# A nanobody against a Burkholderiaceae winged helix protein

An arginine on a target helix was the most distinctive residue of this site, with the backbone of the starting nanobody's CDR3 loop gathered around it. The target was a winged helix DNA-binding domain-containing protein from Burkholderiaceae. All structures were modelled, and whether a change raised, lowered or preserved binding was decided by computation, not experiment.

Target sequence: MEQGPSFPKLDDIERKLLNSIAEASLDGKPFLISDVIFANSIGSPATLSRRLTNLVNKELIVYSSDGDNRKKFLELTPKSKKYFAKLDELINAASAKKTR

Starting nanobody: QVQLQESGGGLVQPGGSLRLSCAASGSVSSVIFNGWYRQAPGKQRELVAAIILPGITAYADSVKGRFTISRDNAKNTVYLQMNSLKPEDTAVYYCTASFEDDEHEYWGQGTQVTVSS

This is the structural model for those sequences.
Amino acid sequence: MEQGPSFPKLDDIERKLLNSIAEASLDGKPFLISDVIFANSIGSPATLSRRLTNLVNKELIVYSSDGDNRKKFLELTPKSKKYFAKLDELINAASAKKTR
Amino acid sequence: QVQLQESGGGLVQPGGSLRLSCAASGSVSSVIFNGWYRQAPGKQRELVAAIILPGITAYADSVKGRFTISRDNAKNTVYLQMNSLKPEDTAVYYCTASFEDDEHEYWGQGTQVTVSS
């Protein structure tokens, strides 16, 4: 799969995390950091910390808080939103082609 | 290369408080994760509280509002303040740490916390 020259390369864990954050965003649900840490489905808390830091440094996600600072969650950046919009266009084009 | 030493456990009455400490020594680099796990007899070890970069804390639902994890970087020490203790909090508490330049997950030997009336 080609990624454009402007989109950074991701390892498997980074890609899984980014995809999970995007899925929560599409569902209109906050992606809470505590849920990621306690789910233990993608890796250890240390692995998650490394990979989340990588995604922040690559400008693909940001940390956010609700209005009372009691909940910390992850949001896509505009850069990531553009990537998923492009990916959705490619998937829709491939699906239309397959039906023909 | 890194050694973790817990302290501060003990016997306490329900509603009481304890503060656990976990001091790191040795070849310590930039920390990426600090955590407290606990294990009650006959149960699996569970994560109770965590700090990940850039200092974001998270807690198990069973301890939210009662426990606070914090870190003193100058002392390479992480703390667990445990308030409003319940008999269900009785367990051996283990600290853990991970560092940027080391793939190893370090663990302390554990400290017993007993909450009994």

Residues are numbered sequentially along each chain, not by an antibody scheme. All substitutions were in the binder, and each variant was built on and compared with the reference, the best design up to that point.

Initially, binder CDR1 lay against the target helix bearing Pro45, Ala46, Ser49 and that arginine, Arg50. CDR2 stretched from the target's helical Ile33, Ser34, Ile37 and Phe38 to its strand residues Tyr63 and Lys72.

## Variant 1

The change p.Ile56Leu + p.Ala58Asn + p.Asp102Pro was predicted to be neutral for binding, and the reference stayed. In CDR2, Leu56 exchanged target Ile33 for Leu74, while Asn58 added a hydrogen bond to the backbone of target Ser34. In CDR3, Pro102 lost the backbone hydrogen bond to target Arg50. Gains and losses may have cancelled.

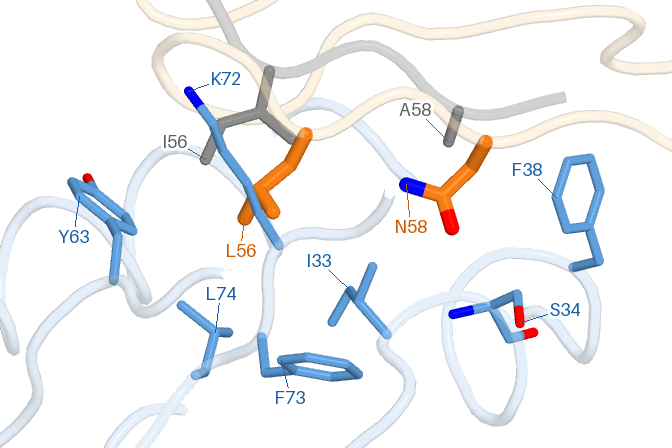
Close-up of p.Ile56Leu + p.Ala58Asn near target Ile33, Ser34, Phe38 and Tyr63, with old side chains gray, new ones orange and target residues blue. Only one of the repeated predictions is pictured each time, with dashes for its possible hydrogen bonds; the discussion ignores those that don't recur across predictions.

## Variant 2

The computed verdict on p.Ile56Trp + p.Phe99Ile was reduced binding, so neither was kept. Trp56 reached additionally to target Ser64 and Ser65, but binder Ile52 lost target Ile37. In CDR3, Ile99 retained the backbone hydrogen bond to target Arg50. The large indole may have displaced CDR2, although losing the ring at 99 could also have mattered.

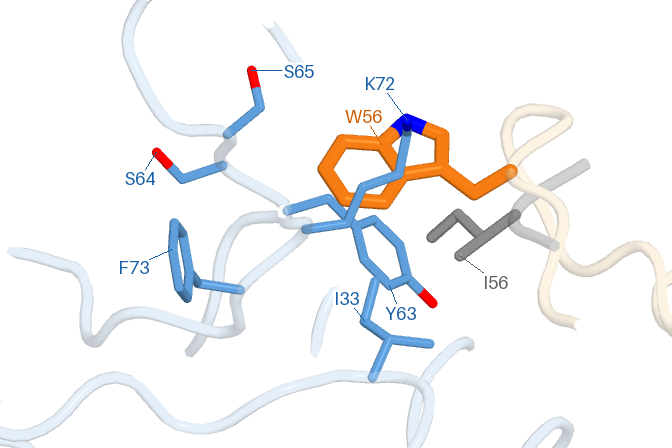
Close-up of p.Ile56Trp with target Ile33, Tyr63, Ser64, Ser65 and Lys72.

## Variant 3

Introducing p.Phe33Ile + p.Tyr59Phe + p.Ser98Gly greatly decreased predicted affinity, and the variant was dropped. No reliable binding arrangement emerged. In the reference, CDR1 Phe33 covered target Pro45 and Ala46, whereas binder Tyr59 and Ser98 only grazed the target. Removing a flat ring from that small nonpolar surface was a plausible cause, though glycine could also have loosened CDR3.

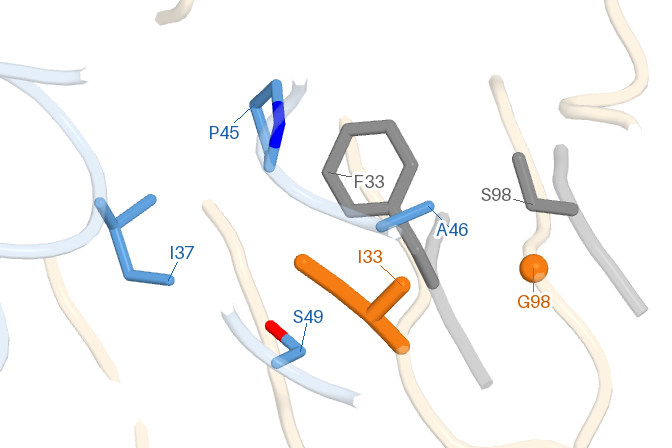
Close-up of p.Phe33Ile + p.Ser98Gly with target Pro45, Ala46 and Ser49.

## Variant 4

Relative to the reference, p.Ile52Val + p.Ala58Leu was expected to bind better, and it became the new reference. Ala58 had touched target Ser34 and Phe38; Leu58 also reached Ile33 and Ile37. The shorter Val52 gave up target Ile37 but kept Ser49. Leucine plausibly filled a hydrophobic patch that alanine had left partly open, although the two CDR2 substitutions were not separated.

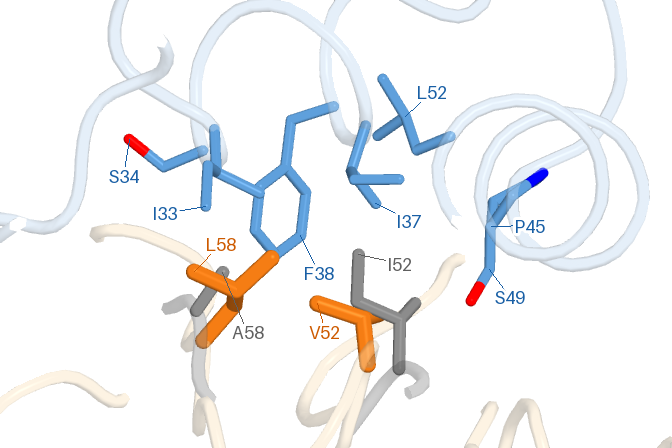
Close-up of p.Ile52Val + p.Ala58Leu with target Ile33, Ile37, Phe38 and Ser49.

## Variant 5

The change p.Ser98Tyr + p.Asp102Ser + p.Glu105Asp was computed to be strongly destabilizing for binding and was discarded. The complex could not be modelled with confidence. In the reference CDR3, Ser98 skimmed target Ala46 and Arg50, Asp102 made a backbone hydrogen bond to Arg50, and Glu105 rested against Ala46. Tyrosine may have crowded this space, or the loop may have changed shape.

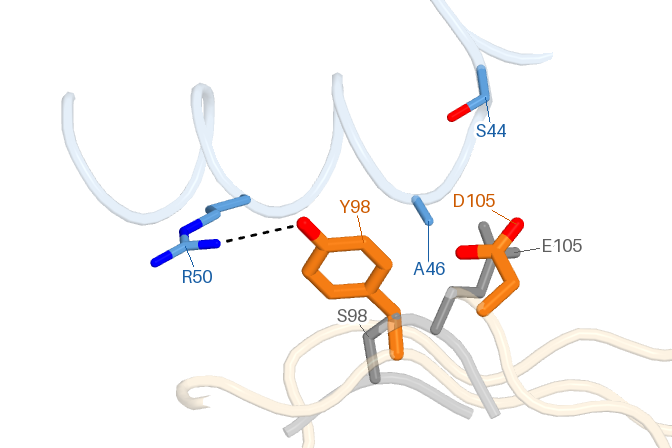
Close-up of p.Ser98Tyr + p.Glu105Asp with target Ser44, Ala46 and Arg50.

## Variant 6

For p.Phe33Leu + p.Phe99Ala, the predicted verdict was sharply reduced binding, leaving the reference in place. No dependable pose was found. Binder Phe33 had lain over target Pro45, Ala46 and Ser49, and the backbone of Phe99 had bonded to target Arg50. As in variant 3, an aliphatic chain may have covered the helix poorly, but both rings were removed together.

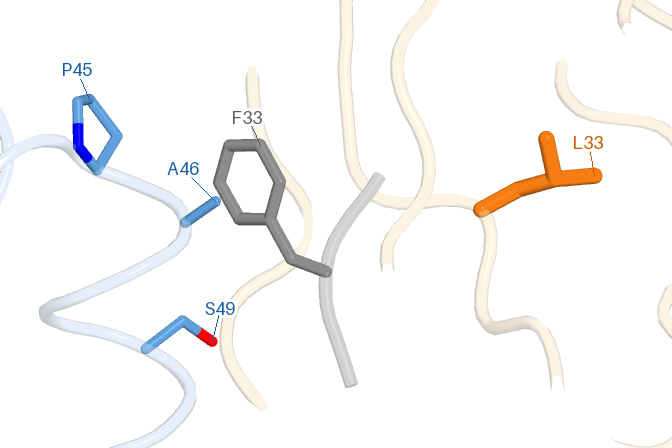
Close-up of p.Phe33Leu, laid onto the earlier design's pose, with target Pro45, Ala46 and Ser49.

## Variant 7

Introducing p.Leu53Phe + p.Tyr59Phe left predicted affinity about unchanged, and neither was adopted. Binder Phe53 kept target Thr53 and traded target Leu52 for Val56, one hydrophobic partner for another. Phe59, like the tyrosine, hardly met target Phe38. Its tolerance here suggested that it had not caused the drop in variant 3.

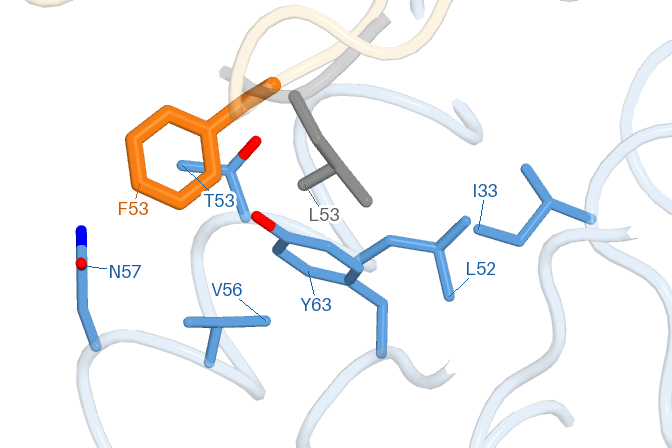
Close-up of p.Leu53Phe with target Leu52, Thr53 and Val56.

## Variant 8

Against the reference, p.Val52Asp + p.Glu103Trp was expected to bind far worse and was set aside. Its placement on the target was uncertain. Binder Val52 had sat against target Ser49, and CDR3 Glu103 had formed a salt bridge with target Arg50. Putting a charge in largely nonpolar surroundings and removing the arginine's acidic partner could each have been costly.

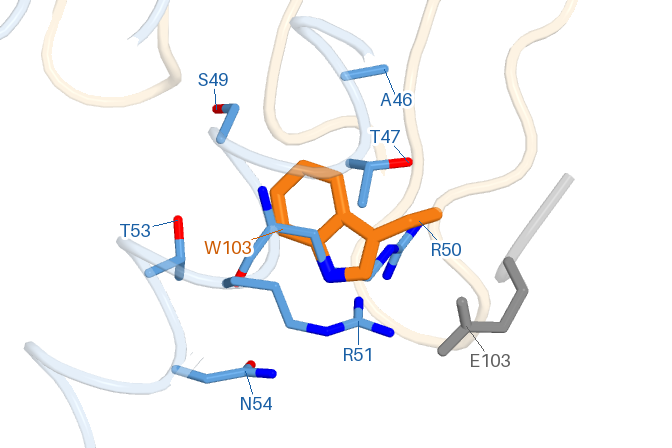
Close-up of p.Glu103Trp, laid onto the earlier design's pose, with target Ser49, Arg50 and Arg51.

## Variant 9

The change p.Ile32Val + p.Tyr59Val was predicted to be stabilizing for binding and gave the new reference. CDR1 Val32 preserved the backbone hydrogen bond to target Ser49 and the contact with Arg50, and Val59 remained peripheral. Nearby, binder Leu53 gained contact with target Tyr63, and the Pro54 backbone hydrogen-bonded to it. The substituted residues' own contacts did not explain the gain; CDR2 may have settled better.

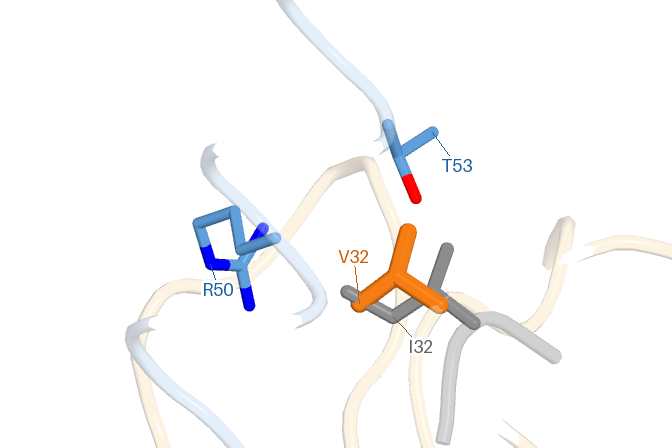
Close-up of p.Ile32Val with target Arg50 and Thr53.

## Variant 10

The modelled verdict on p.Val32Arg + p.Phe33Leu was greatly reduced binding, and it was rejected. Neither new CDR1 residue held a consistent contact, giving up the hold on target Pro45, Ala46, Ser49 and Arg50. Backbone hydrogen bonds from binder Pro54 and Phe99 also vanished, despite a new salt bridge between Glu103 and target Arg51. Repulsion between Arg32 and target Arg50 may have compounded the loss of the ring.

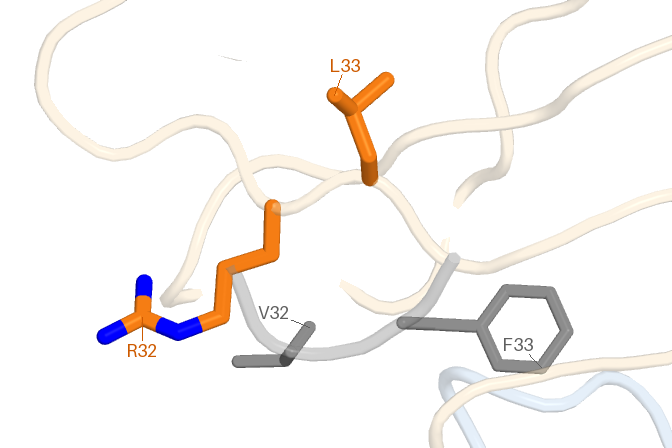
Close-up of p.Val32Arg + p.Phe33Leu, with the old binder laid onto the new pose and no target residue near enough to draw.

## Variant 11

Introducing p.Val52Ile + p.Pro54Lys + p.Glu100Ser left computed affinity much the same, so the reference stood. Binder Ile52 added target Ile33 to its contacts with Ile37 and Ser49. Lys54 lost the backbone hydrogen bond to target Tyr63, and Ser100 lost the one to target Arg50. Either the extra packing compensated or those bonds contributed little.

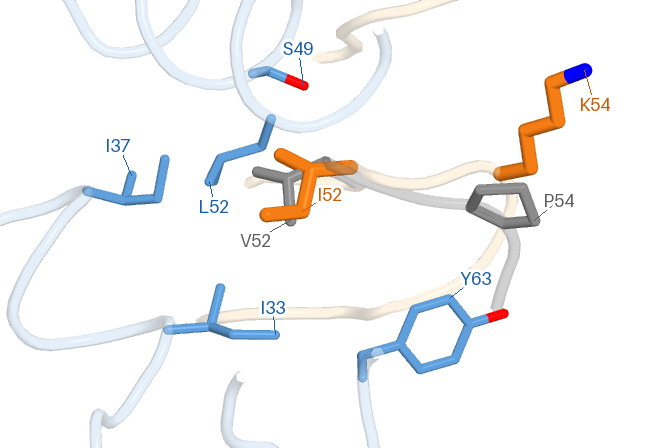
Close-up of p.Val52Ile + p.Pro54Lys with target Ile33, Ile37, Ser49 and Tyr63.

## Variant 12

Relative to the reference, p.Ile56Leu + p.Leu58Ala + p.Glu105Asp was predicted to bind worse and was not retained. Ala58 kept only target Phe38, abandoning Ile33, Ser34 and Ile37. Leu56 lost target Tyr63 and Lys72 while gaining Leu74. Asp105 left target Ala46 for a salt bridge with Arg50, which apparently did not repay the thinner CDR2 packing.

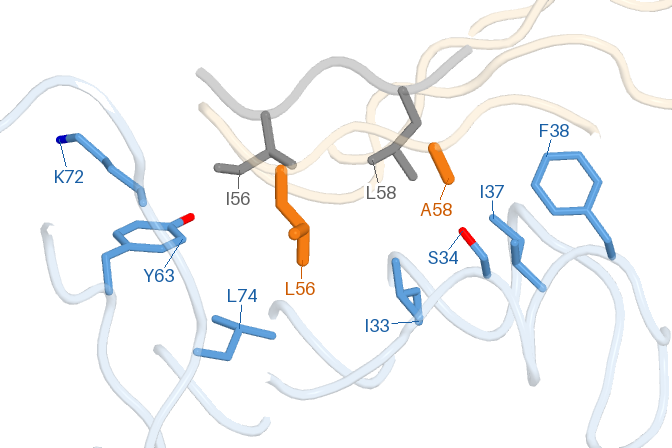
Close-up of p.Ile56Leu + p.Leu58Ala with target Ile33, Ile37, Phe38, Tyr63 and Leu74.

## Variant 13

The change p.Ile56Met + p.Phe99Leu was computed to be destabilizing for binding and went no further. Met56 kept target Ile33, Tyr63 and Lys72 and added Leu74, while Leu99 preserved the backbone hydrogen bond to target Arg50. The contacts did not account for the decline. Methionine's flexibility or the missing CDR3 ring might have been responsible.

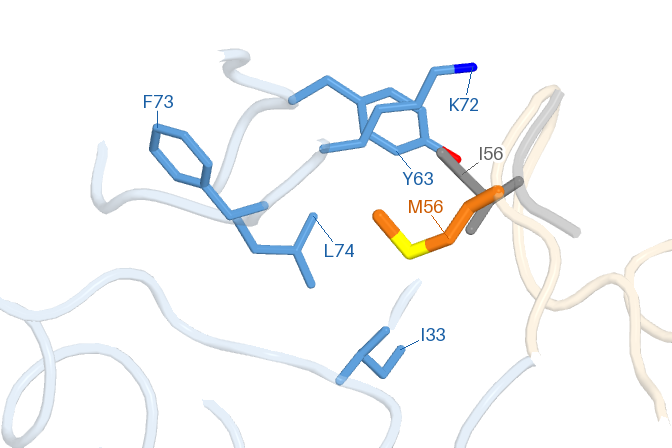
Close-up of p.Ile56Met with target Ile33, Tyr63, Lys72 and Leu74.

## Variant 14

The predicted verdict on p.Leu53Thr + p.Ile56Tyr was reduced binding, and the reference was retained. Binder Thr53 no longer packed against target Leu52, Thr53 and Tyr63; its backbone bonded to Tyr63, while that of Pro54 stopped doing so. Tyr56 found no partners beyond those of isoleucine. Hydrophobic contact had seemingly been lost at 53 with no return for the bulk at 56.

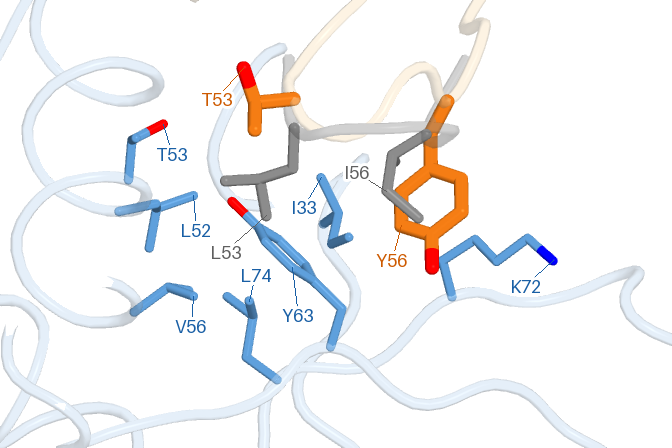
Close-up of p.Leu53Thr + p.Ile56Tyr with target Ile33, Leu52, Thr53, Tyr63 and Lys72.

## Variant 15

Introducing p.Leu58Tyr + p.Glu105Asn markedly decreased predicted affinity, and both were discarded. Tyr58 touched only target Phe38, losing Ile33, Ser34 and Ile37. Asn105 exchanged target Ala46 for a hydrogen bond to Arg50, and binder Val32 lost its backbone bond to target Ser49. The rigid ring may have fitted leucine's niche poorly and shifted the nanobody.

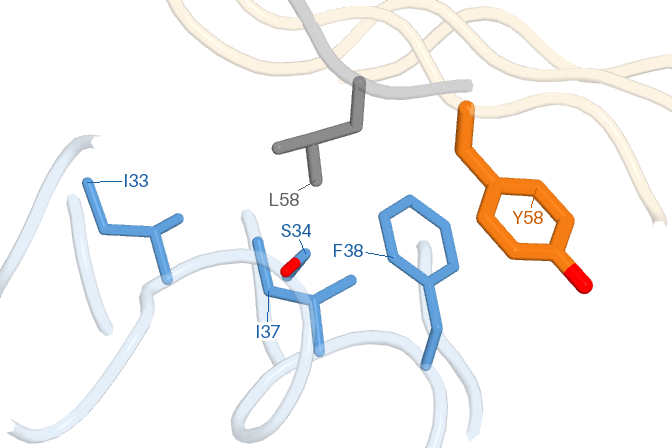
Close-up of p.Leu58Tyr with target Ile33, Ser34, Ile37 and Phe38.

## Variant 16

Compared with the reference, p.Pro54Lys + p.Ile56Val + p.Glu100Ser was expected to bind better, and it took over as reference. Binder Val56 held target Ile33, Tyr63 and Lys72 with a smaller side chain. Lys54 and Ser100 gave up backbone hydrogen bonds to target Tyr63 and Arg50, respectively, so the contacts offered no clear explanation. That pair had been neutral alongside Ile52 in variant 11, which hinted at a benefit from Val56 without isolating it.

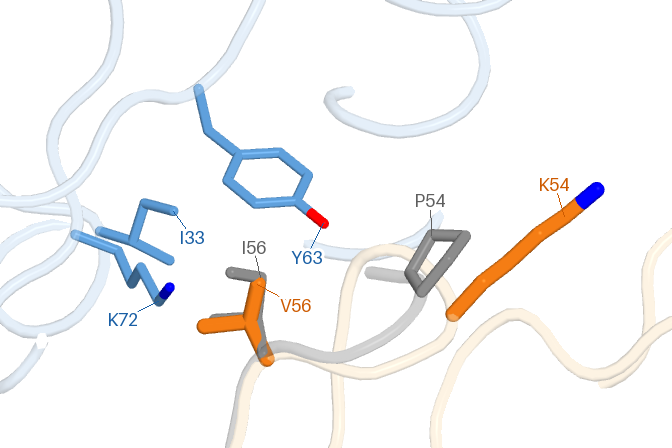
Close-up of p.Pro54Lys + p.Ile56Val with target Ile33, Tyr63 and Lys72.

## Variant 17

The change p.Phe33Tyr + p.Leu53Met was predicted to be destabilizing for binding and was not adopted. Tyr33 still covered target Pro45, Ala46 and Ser49. Met53 kept target Leu52, traded Tyr63 for Ile33 and Leu74, and made a backbone hydrogen bond to Ser49, while binder Val32 lost its packing against target Arg50. The added hydroxyl or the repositioned residue 53 may have disturbed CDR1.

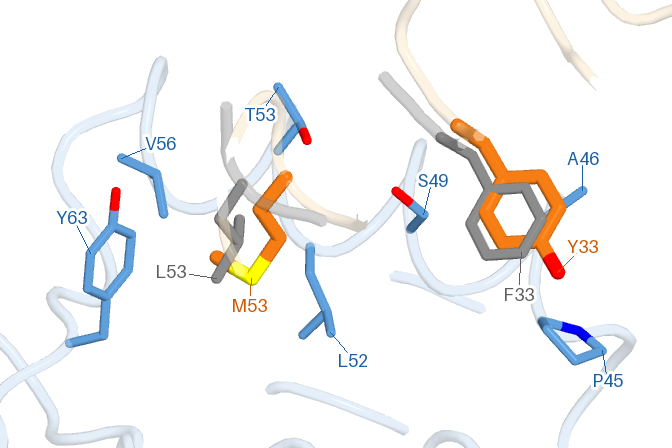
Close-up of p.Phe33Tyr + p.Leu53Met with target Pro45, Ala46, Ser49, Leu52 and Tyr63.

## Variant 18

The computed verdict on p.Val59Leu + p.Asp102Glu was essentially unchanged binding, so the reference remained. Leu59 only brushed target Phe38, as valine had, and Glu102 kept the backbone hydrogen bond to target Arg50. Neither position engaged the target much through its side chain, which probably explained the tolerance.

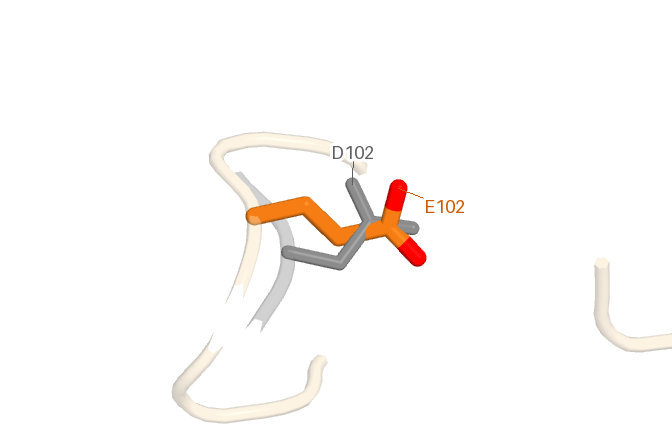
Close-up of p.Asp102Glu, with no target residue near enough to draw.

## Variant 19

Introducing p.Leu53Thr + p.Ser100Thr decreased predicted affinity, and neither was kept. Binder Thr53 retained target Leu52 and Tyr63 and hydrogen-bonded to target Thr53, while Thr100 restored a backbone bond to target Arg50. These added contacts did not explain the result. As in variant 14, a small polar residue may have shielded the hydrophobic surface less well than leucine.

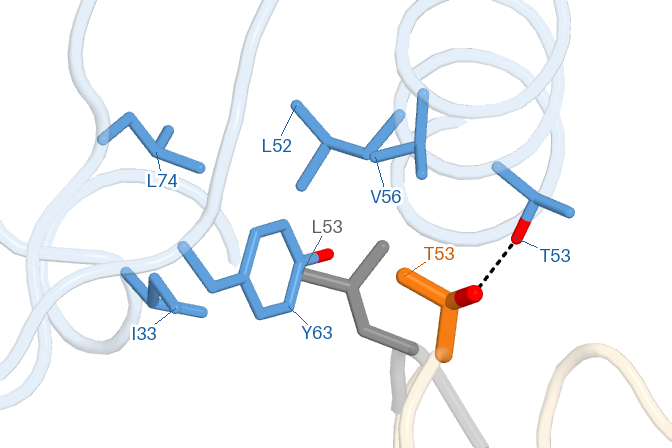
Close-up of p.Leu53Thr with target Leu52, Thr53 and Tyr63.

## Final design

Variant 16 was the best overall, with a confidently modelled interface and far better predicted binding than the start. It carried p.Ile32Val + p.Ile52Val + p.Pro54Lys + p.Ile56Val + p.Ala58Leu + p.Tyr59Val + p.Glu100Ser, accumulated through variants 4, 9 and 16.

Final sequence: QVQLQESGGGLVQPGGSLRLSCAASGSVSSVVFNGWYRQAPGKQRELVAAIVLKGVTLVADSVKGRFTISRDNAKNTVYLQMNSLKPEDTAVYYCTASFSDDEHEYWGQGTQVTVSS

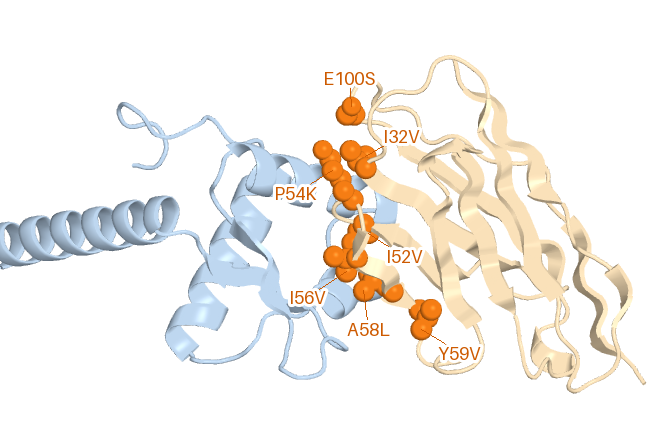
The whole final complex, with the target pale blue, the binder pale orange and side chains that differ from the start as orange spheres.

## What the predictions favored

Since substitutions always came in groups, these preferences were inferences. The predictions favored well-fitted hydrophobic side chains in binder CDR2: leucine at 58 against target Ile33, Ser34, Ile37 and Phe38, valine at 56 against target Ile33, Tyr63 and Lys72, valine or isoleucine at 52, and leucine or phenylalanine at 53. Framework Leu47 and Ala60 completed the cover of target Phe38.

Along the Arg50 helix, they favored binder Phe33 over target Pro45, Ala46 and Ser49, with valine at 32 beside it. CDR3 did best with Phe99 and an acidic residue at 102 bonding to target Arg50 through their backbones, Glu103 forming salt bridges with Arg50 and Arg51, and Glu105 against Ala46. Binder positions 54, 59, 100 and 102 tolerated some change.

The predictions argued against replacing binder Phe33, Phe99, Glu103 or Glu105, and against charge at 32 or 52, threonine or methionine at 53, aromatics or methionine at 56, and tyrosine or alanine at 58. Extra hydrogen bonds and salt bridges did not rescue variants that gave up close hydrophobic packing.